The surface this nanobody covers is a patch of β-strands bearing hydrophobic and basic side chains, together with an adjoining loop and the edge of a helix. It belongs to a protein annotated as an addiction module antitoxin from the Bacteroidota/Chlorobiota group.

Target sequence: MSYTVIIVKSAKKQIIKLPAFAIKEIFKKLIELETTPFPHGYKKLSGFENLYRVRVGQYRIIYYVDNNILIITVVKIGHRKDVYRL

Starting nanobody: QVQLVESGGGVVQPGRSLRLSCAASGFTSSIIIMGWYRQAPGKQRELVASILVESGTTNYADSVKGRFTISRDNSKNTMYLQMNSLKPEDTAVYYCATLTSEDLDGDNYWGQGTQVTVSS

Predicted structure:
């Protein structure tokens, strides 16, 4: 069973600001999510259903999983420090 | 100052409809997801519906699927919950909630709540 991964506009803008090596690793993780939406090291975020975080080095990917239509929506990508800062 | 203000609650007979509104103001960071929670007396607060702001993807509790519709008006920064075919079991205080890009530890912003009472 395979998910379609989409990336919202704001997350795309975040990705293009990153170093090339980070972009490469992030896309490897996004491909993995297509078949493994809850990979090792994922975390369910509290407050809302179907919202998750996964680690890629010092970066975090925040994503939403819709099991009914098999779509994963990447809503944020950021450095570990920046993901939790105001 | 971040504020969420609910309106549209009231007392209605079973089978009728209500439309709740949540007006958001004071947000300087991106709102990622908005949603409606409800809490009946003596019960835990439960998520009723949510909407991803940027994609429009919605999620509903099983108990409200087909009867409730969440939507958003981008021009007014307002979220709505259209509640059709109301049942006595829908009686609760309904809260608007948001999660922003800066607040991903589960510390949602909450409104004060609006009472919905469905009684014959």
């Amino acid at each position: 069973m395979s998910y379609t991964v989409i990336i919202v506009k704001s997350a795309k803008k975040q990705i293009i600001k990153l170093p090339a090596f980070a972009i490469k690793e992030i896309f490897k993780k996004l491909i993995e999510l297509e078949t493994t939406p809850f990979p090792h090291g994922y975390k369910k975020l509290s407050g809302f259903e179907n919202l998750y975080r996964v680690r890629v080095g010092q970066y975090r990917i925040i994503y939403y999983v819709d099991n009914n239509i098999l779509i994963i929506t990447v809503v944020k990508i950021g450095h570990r420090k920046d993901v939790y800062r105001l | 100052q971040v504020q969420l203000v609910e309106s549209g609650g009231g007392v209605v007979q079973p089978g009728r409809s209500l439309r709740l509104s949540c007006a958001a103001s004071g947000f300087t960071s991106s709102i990622i997801i908005m949603g409606w929670y409800r809490q009946a007396p003596g019960k835990q607060r439960e998520l009723v519906a949510s909407i991803l702001v940027e994609s429009g993807t919605t999620n509903y509790a099983d108990s409200v699927k087909g009867r409730f519709t969440i939507s958003r008006d981008n021009s007014k920064n307002t979220m709505y919950l259209q509640m059709n075919s109301l049942k006595p079991e829908d009686t609760a205080v309904y809260y608007c909630a948001t999660l922003t890009s800066e607040d991903l530890d589960g510390d949602n912003y909450w409104g004060q709540g609006t009472q919905v009472t469905v009684s014959s």

All structures and effects on binding here are computed from a model's assessment of the interface, not measured. Numbering is sequential along each chain and follows no antibody scheme. Target residues are labelled as such, and all others are the nanobody's. Each trial alters the reference, meaning the best design so far.

What does N59E/E102L do? Asn59 in CDR2 grazes target Glu49, Asn50 and Tyr64, while Glu102 in CDR3 rests against target Arg85 and Leu86.

Result: The pair is predicted to be deleterious and is dropped. No reliable binding pose emerges. Repulsion between Glu59 and target Glu49 is plausible, but the two substitutions cannot be judged separately.

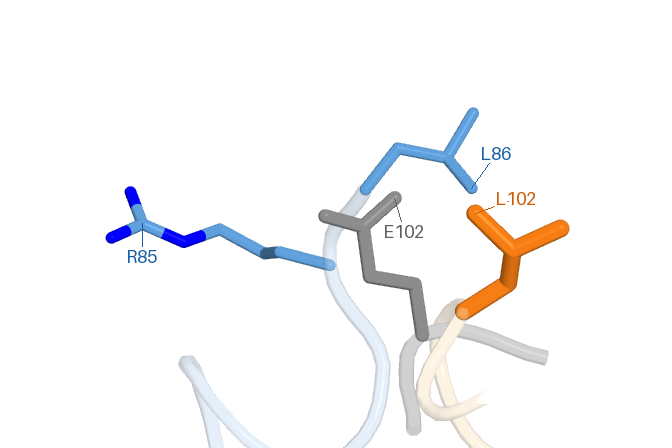
E102L is laid onto the reference pose near target Arg85 and Leu86, with the old side chain gray, the new one orange and target residues blue. Here and below, any dashes link polar atoms that lie close in one sampled model; the text counts only contacts that most of the models share.

Leu52 in CDR2 sits against target Tyr64, Thr73 and Val75 on the strands. How does L52F fare?

Result: It underperforms in silico, so leucine stays. The variant cannot be placed with confidence, perhaps because a rigid ring fits poorly where leucine meets three neighbours.

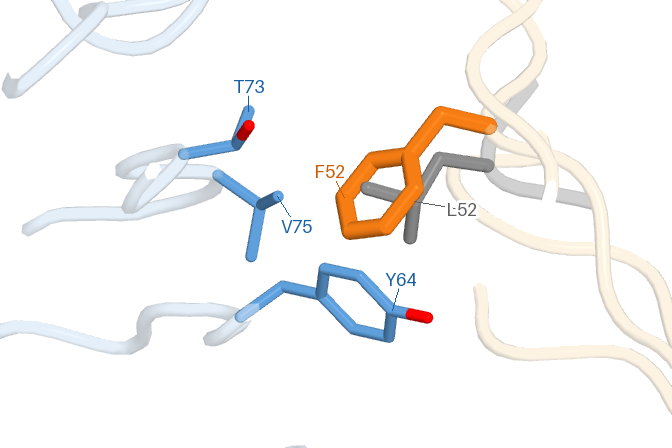
L52F is shown with target Tyr64, Thr73 and Val75.

What follows when E102D shortens the CDR3 side chain that lies against target Arg85 and Leu86?

Result: The substitution is predicted to be neutral and is not kept. Asp102 makes no lasting contact with the target, which suggests that the glutamate's packing contributes little.

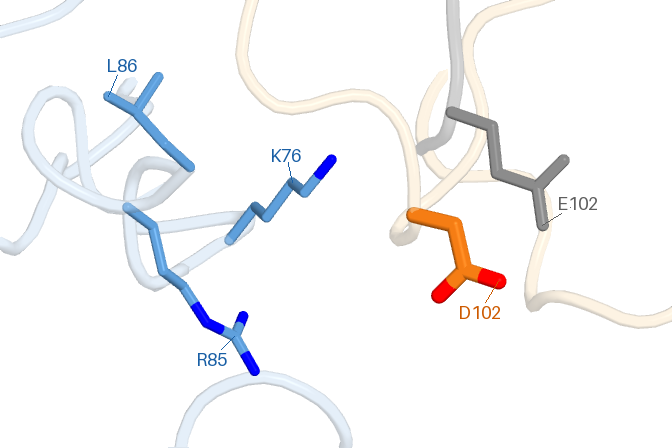
E102D appears beside target Lys76, Arg85 and Leu86.

Thr57 in CDR2 leans on target Tyr64. What is the effect of T57I, which keeps the branching but removes the hydroxyl?

Result: T57I is predicted to destabilize the complex and is set aside. The pose is too uncertain to read contacts from, and either added bulk or lost polarity could be responsible.

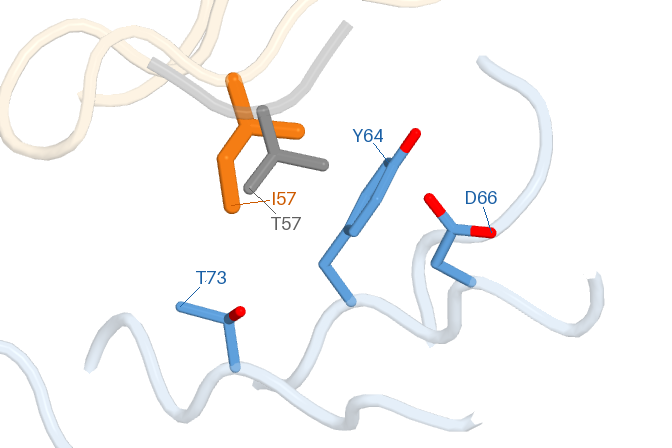
T57I is drawn with target Tyr64, Asp66 and Thr73.

How does T57Y compare, replacing the same threonine beside target Tyr64 with a hydroxyl-bearing ring?

Result: It also underperforms in silico and gives no dependable pose, so Thr57 remains. Both replacements are larger than threonine, making limited room a reasonable inference.

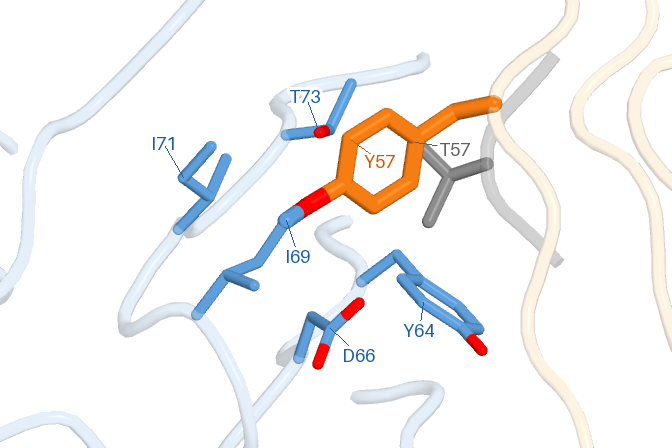
T57Y is shown near target Tyr64, Asp66, Ile69, Ile71 and Thr73.

Ser55 in CDR2 only brushes target Thr73. What happens with S55A?

Result: The substitution is predicted to be beneficial and enters the reference. Ala55 lightly touches target Val8 and Thr73. A methyl group may suit these partly nonpolar surroundings, though such faint contacts explain little.

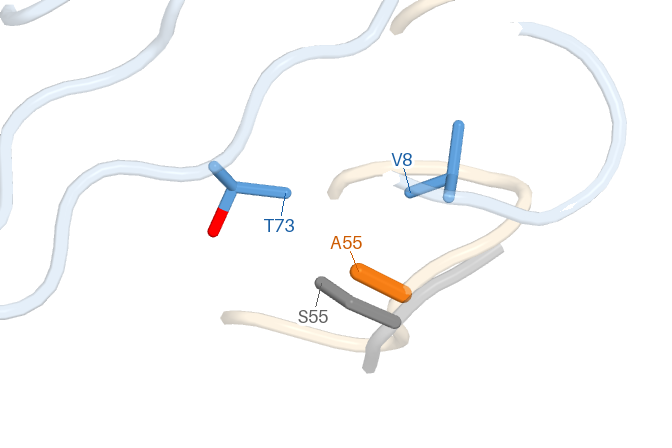
S55A appears with target Val8 and Thr73.

Asp107 in CDR3 has no persistent partner on the target. Does lengthening it with D107E matter?

Result: The variant performs about like the reference in silico, and Asp107 stays. Glu107 finds no partner either, consistent with a side chain facing solvent. Elsewhere, Ile32 loses its packing against target Val75.

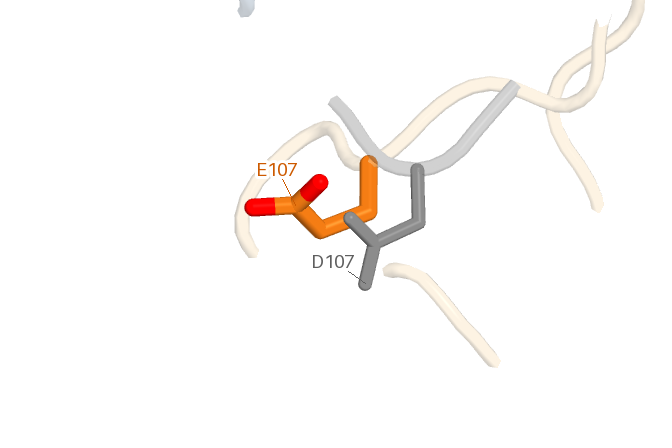
D107E is shown with no target residue close enough to draw.

Asp105 in CDR3 forms a salt bridge with target Arg53. What does D105E do by extending that charge?

Result: The predicted effect is neutral, leaving the reference unchanged. Glu105 pairs with both target Arg53 and Arg80. The extra bridge may be offset by the cost of ordering and desolvating flexible charged groups.

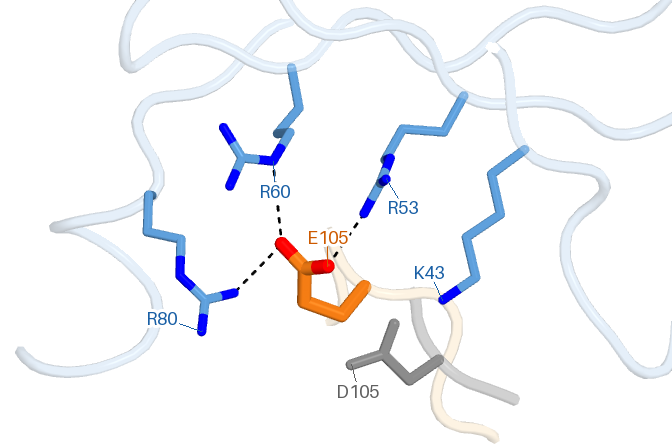
D105E is drawn among target Lys43, Arg53, Arg60 and Arg80.

Leu99 in CDR3 contacts target Phe48 in the loop. How does L99K, which introduces a positive charge, perform?

Result: It outperforms the reference in silico by a wide margin and is carried forward. Lys99 still packs against target Phe48 and adds a hydrogen bond to the backbone of target Ser46. Leu104 gains contact with target Leu45, while Ile32 loosens from target Val75. Lysine probably serves twice here, its hydrocarbon stem covering the ring while its amine anchors the loop.

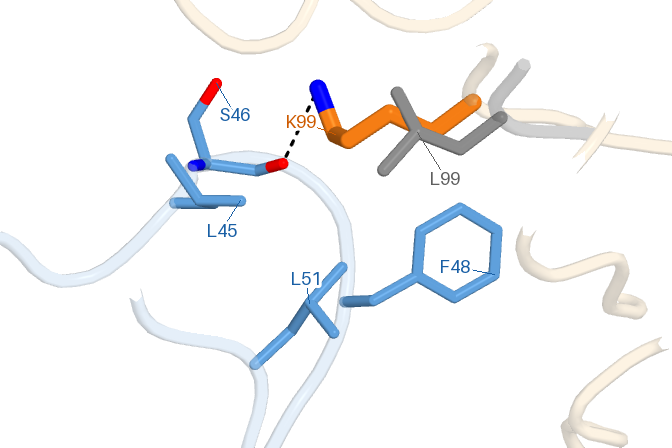
L99K is shown with target Leu45, Ser46, Phe48 and Leu51.

Leu104 in CDR3 now lies against target Leu45 and Ile62. What comes of trimming it with L104V?

Result: L104V is predicted to stabilize the complex and joins the reference. Valine touches the same two residues, so the contacts do not explain the gain. A shorter, less flexible side chain may settle there more easily.

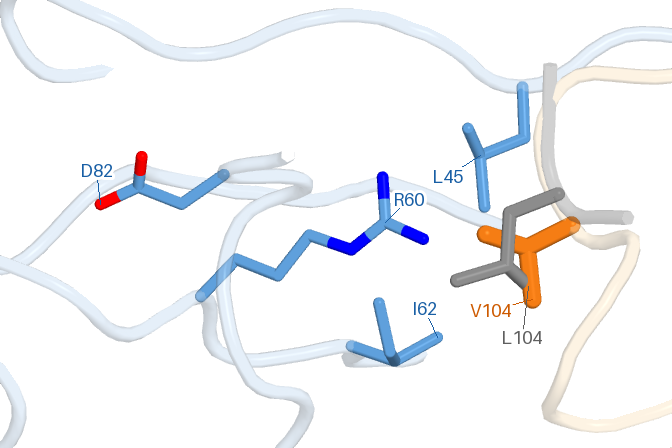
L104V appears near target Leu45, Arg60, Ile62 and Asp82.

Asn108 in CDR3 packs against target Gly47 and Phe48 and hydrogen-bonds to that glycine's backbone. What does N108Y do?

Result: It is predicted to be deleterious and is discarded. Tyr108 rests on target Ser46 and Gly47, giving up the hydrogen bond and the contact with target Phe48. These losses seem to outweigh new packing of Lys99 on target Leu45 and Val104 on target Arg60.

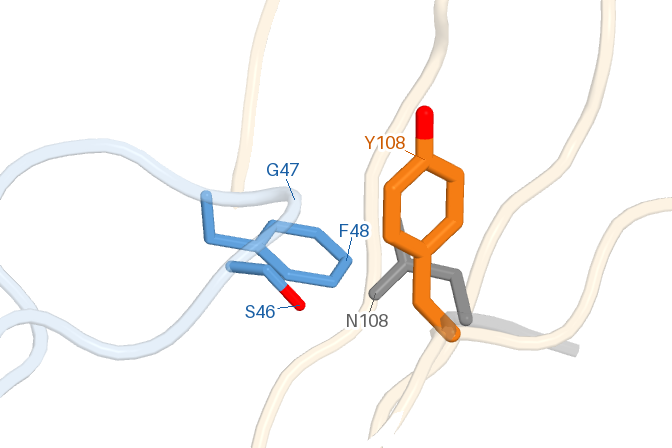
N108Y is drawn beside target Ser46, Gly47 and Phe48.

Ile32 in CDR1 now just skims target Ile62 and Val75. How does the polar substitution I32N fare?

Result: It underperforms in silico, and isoleucine is retained. Asn32 grazes only target Val75, and the nanobody shifts. Glu102 picks up target Arg53, Ile62 and Lys76, but Ser101 no longer packs against that lysine. Also lost are the Asp105 salt bridge to target Arg53 and the Glu54 hydrogen bond to the backbone of target Lys9. Even a light hydrophobic contact may help set the orientation.

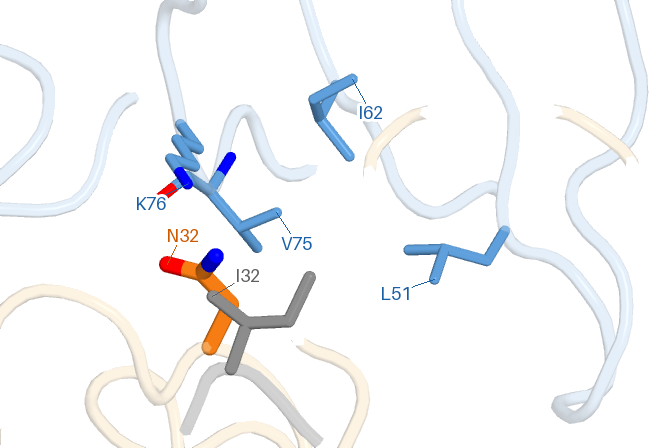
I32N is shown with target Leu51, Ile62, Val75 and Lys76.

Ile33 in CDR1 presses on target Phe48. Does moving its branch point with I33L make a difference?

Result: The substitution is predicted to destabilize the complex and is not adopted. Leu33 still meets target Phe48, now joined by Tyr37 and Ala97, and the Gly106 backbone bonds to target Ser46. However, Leu52 leaves target Val75 and Thr57 leaves target Tyr64, suggesting that contact with the loop grows at the expense of CDR2's hold on the strands.

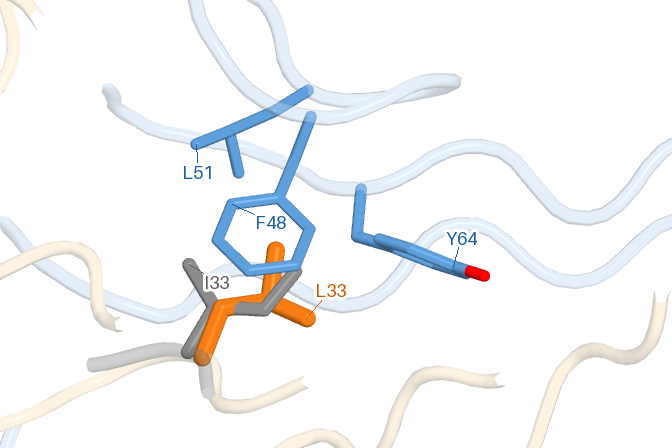
I33L appears with target Phe48, Leu51 and Tyr64.

In CDR3, Asp105 now forms salt bridges with target Lys43, Arg53 and Arg60, while Asn108 engages target Gly47 and Phe48. What is the effect of D105E/N108P?

Result: The pair is predicted to be beneficial, and both substitutions enter the reference. Glu105 keeps the two arginine bridges and packs along target Leu45, Arg53, Arg60 and Ile62. Pro108 covers target Gly47 and Phe48 without asparagine's hydrogen bond. Ile32 gains target Val75, Ile33 gains target Leu51, and Tyr37 bonds to the backbone of target Phe48, while Ser101 loses its packing on target Lys76. Broader packing may explain the gain. D105E alone is neutral in an earlier reference, but neither substitution is isolated in this one.

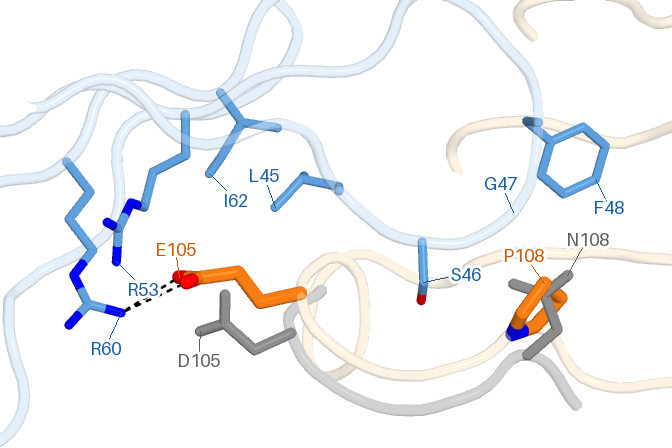
D105E/N108P is shown with target Leu45, Gly47, Phe48, Arg53, Arg60 and Ile62.

In CDR2, Leu52 contacts target Tyr64, Thr73 and Val75, and Asn59 lies at the fringe of target Glu49, Asn50 and Tyr64. How does L52W/N59H perform?

Result: It underperforms severely in silico and is rejected. Trp52 reaches target Leu51, Tyr64 and Val75, while His59 remains peripheral. Ile32 loses target Val75 and Ile33 loses target Leu51, although Glu54 gains packing on target Lys9 and Lys99 on target Leu51. Tryptophan may crowd out CDR1, in keeping with L52F, but His59 could share the blame.

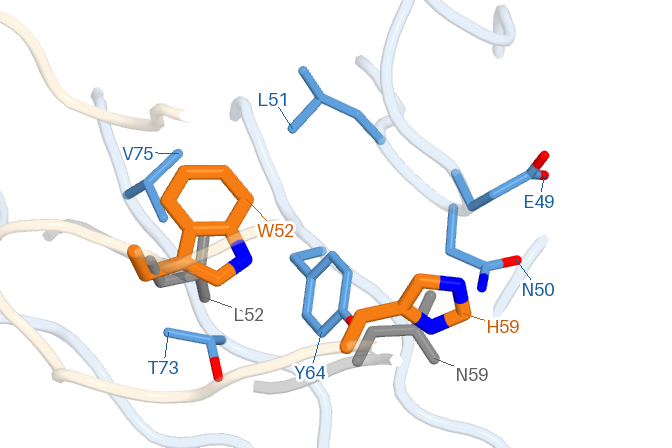
L52W/N59H is drawn with target Glu49, Asn50, Leu51, Tyr64, Thr73 and Val75.

Ile33 in CDR1 touches target Phe48 and Leu51, and Pro108 in CDR3 touches target Gly47 and Phe48. What happens with I33L/P108N?

Result: The combination is predicted to be deleterious, so the reference stands. Leu33 keeps only target Phe48, while Lys99 picks up target Leu51. Asn108 retains the packing and restores its bond to target Gly47, but hydrogen bonds from Tyr37 to target Phe48 and from Gly106 and Asp107 to target Ser46 disappear. Given its earlier result, I33L probably contributes, while the share of P108N is unknown.

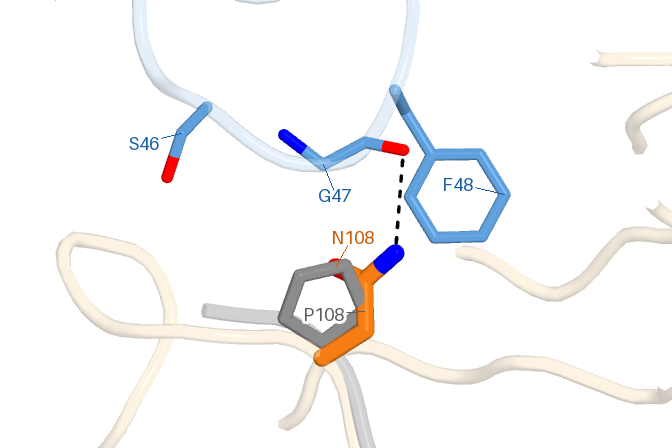
P108N appears beside target Ser46, Gly47 and Phe48.

The best design overall carries S55A/L99K/L104V/D105E/N108P and far outperforms the start in silico, with a confidently modelled interface.

Its sequence: QVQLVESGGGVVQPGRSLRLSCAASGFTSSIIIMGWYRQAPGKQRELVASILVEAGTTNYADSVKGRFTISRDNSKNTMYLQMNSLKPEDTAVYYCATKTSEDVEGDPYWGQGTQVTVSS

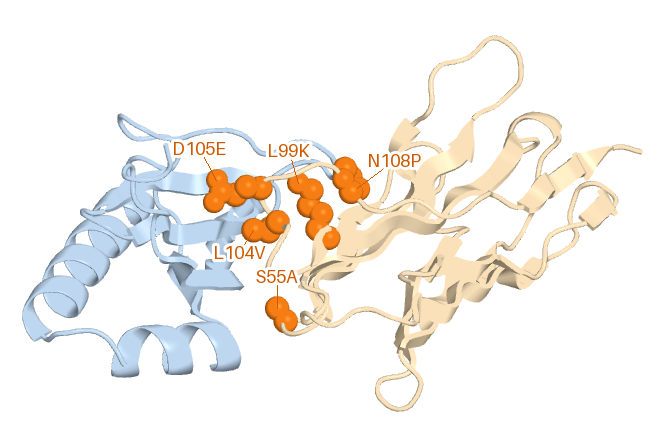
The whole final complex is shown with the target pale blue, the nanobody pale orange and side chains that differ from the start as orange spheres.

The predictions favor a binder that surrounds target Phe48, here with Ile33, Tyr37, Leu47, Ser50, Lys99 and Pro108, while hydrogen-bonding to the backbone of that loop. Lysine at position 99 does both and gives the largest predicted gain. Over the strands, they favor modest aliphatic side chains at Ile32, Leu52 and Val104, with small residues at positions 55 and 57. Acidic residues complete the modelled interface: Glu54 hydrogen-bonds to target Lys9 and Ser10, and Glu105, favored together with Pro108, pairs with target Arg53 and Arg60.

The same predictions argue against aromatic rings at position 52, larger residues at 57, tyrosine at 108, asparagine at 32 and even leucine for isoleucine at 33.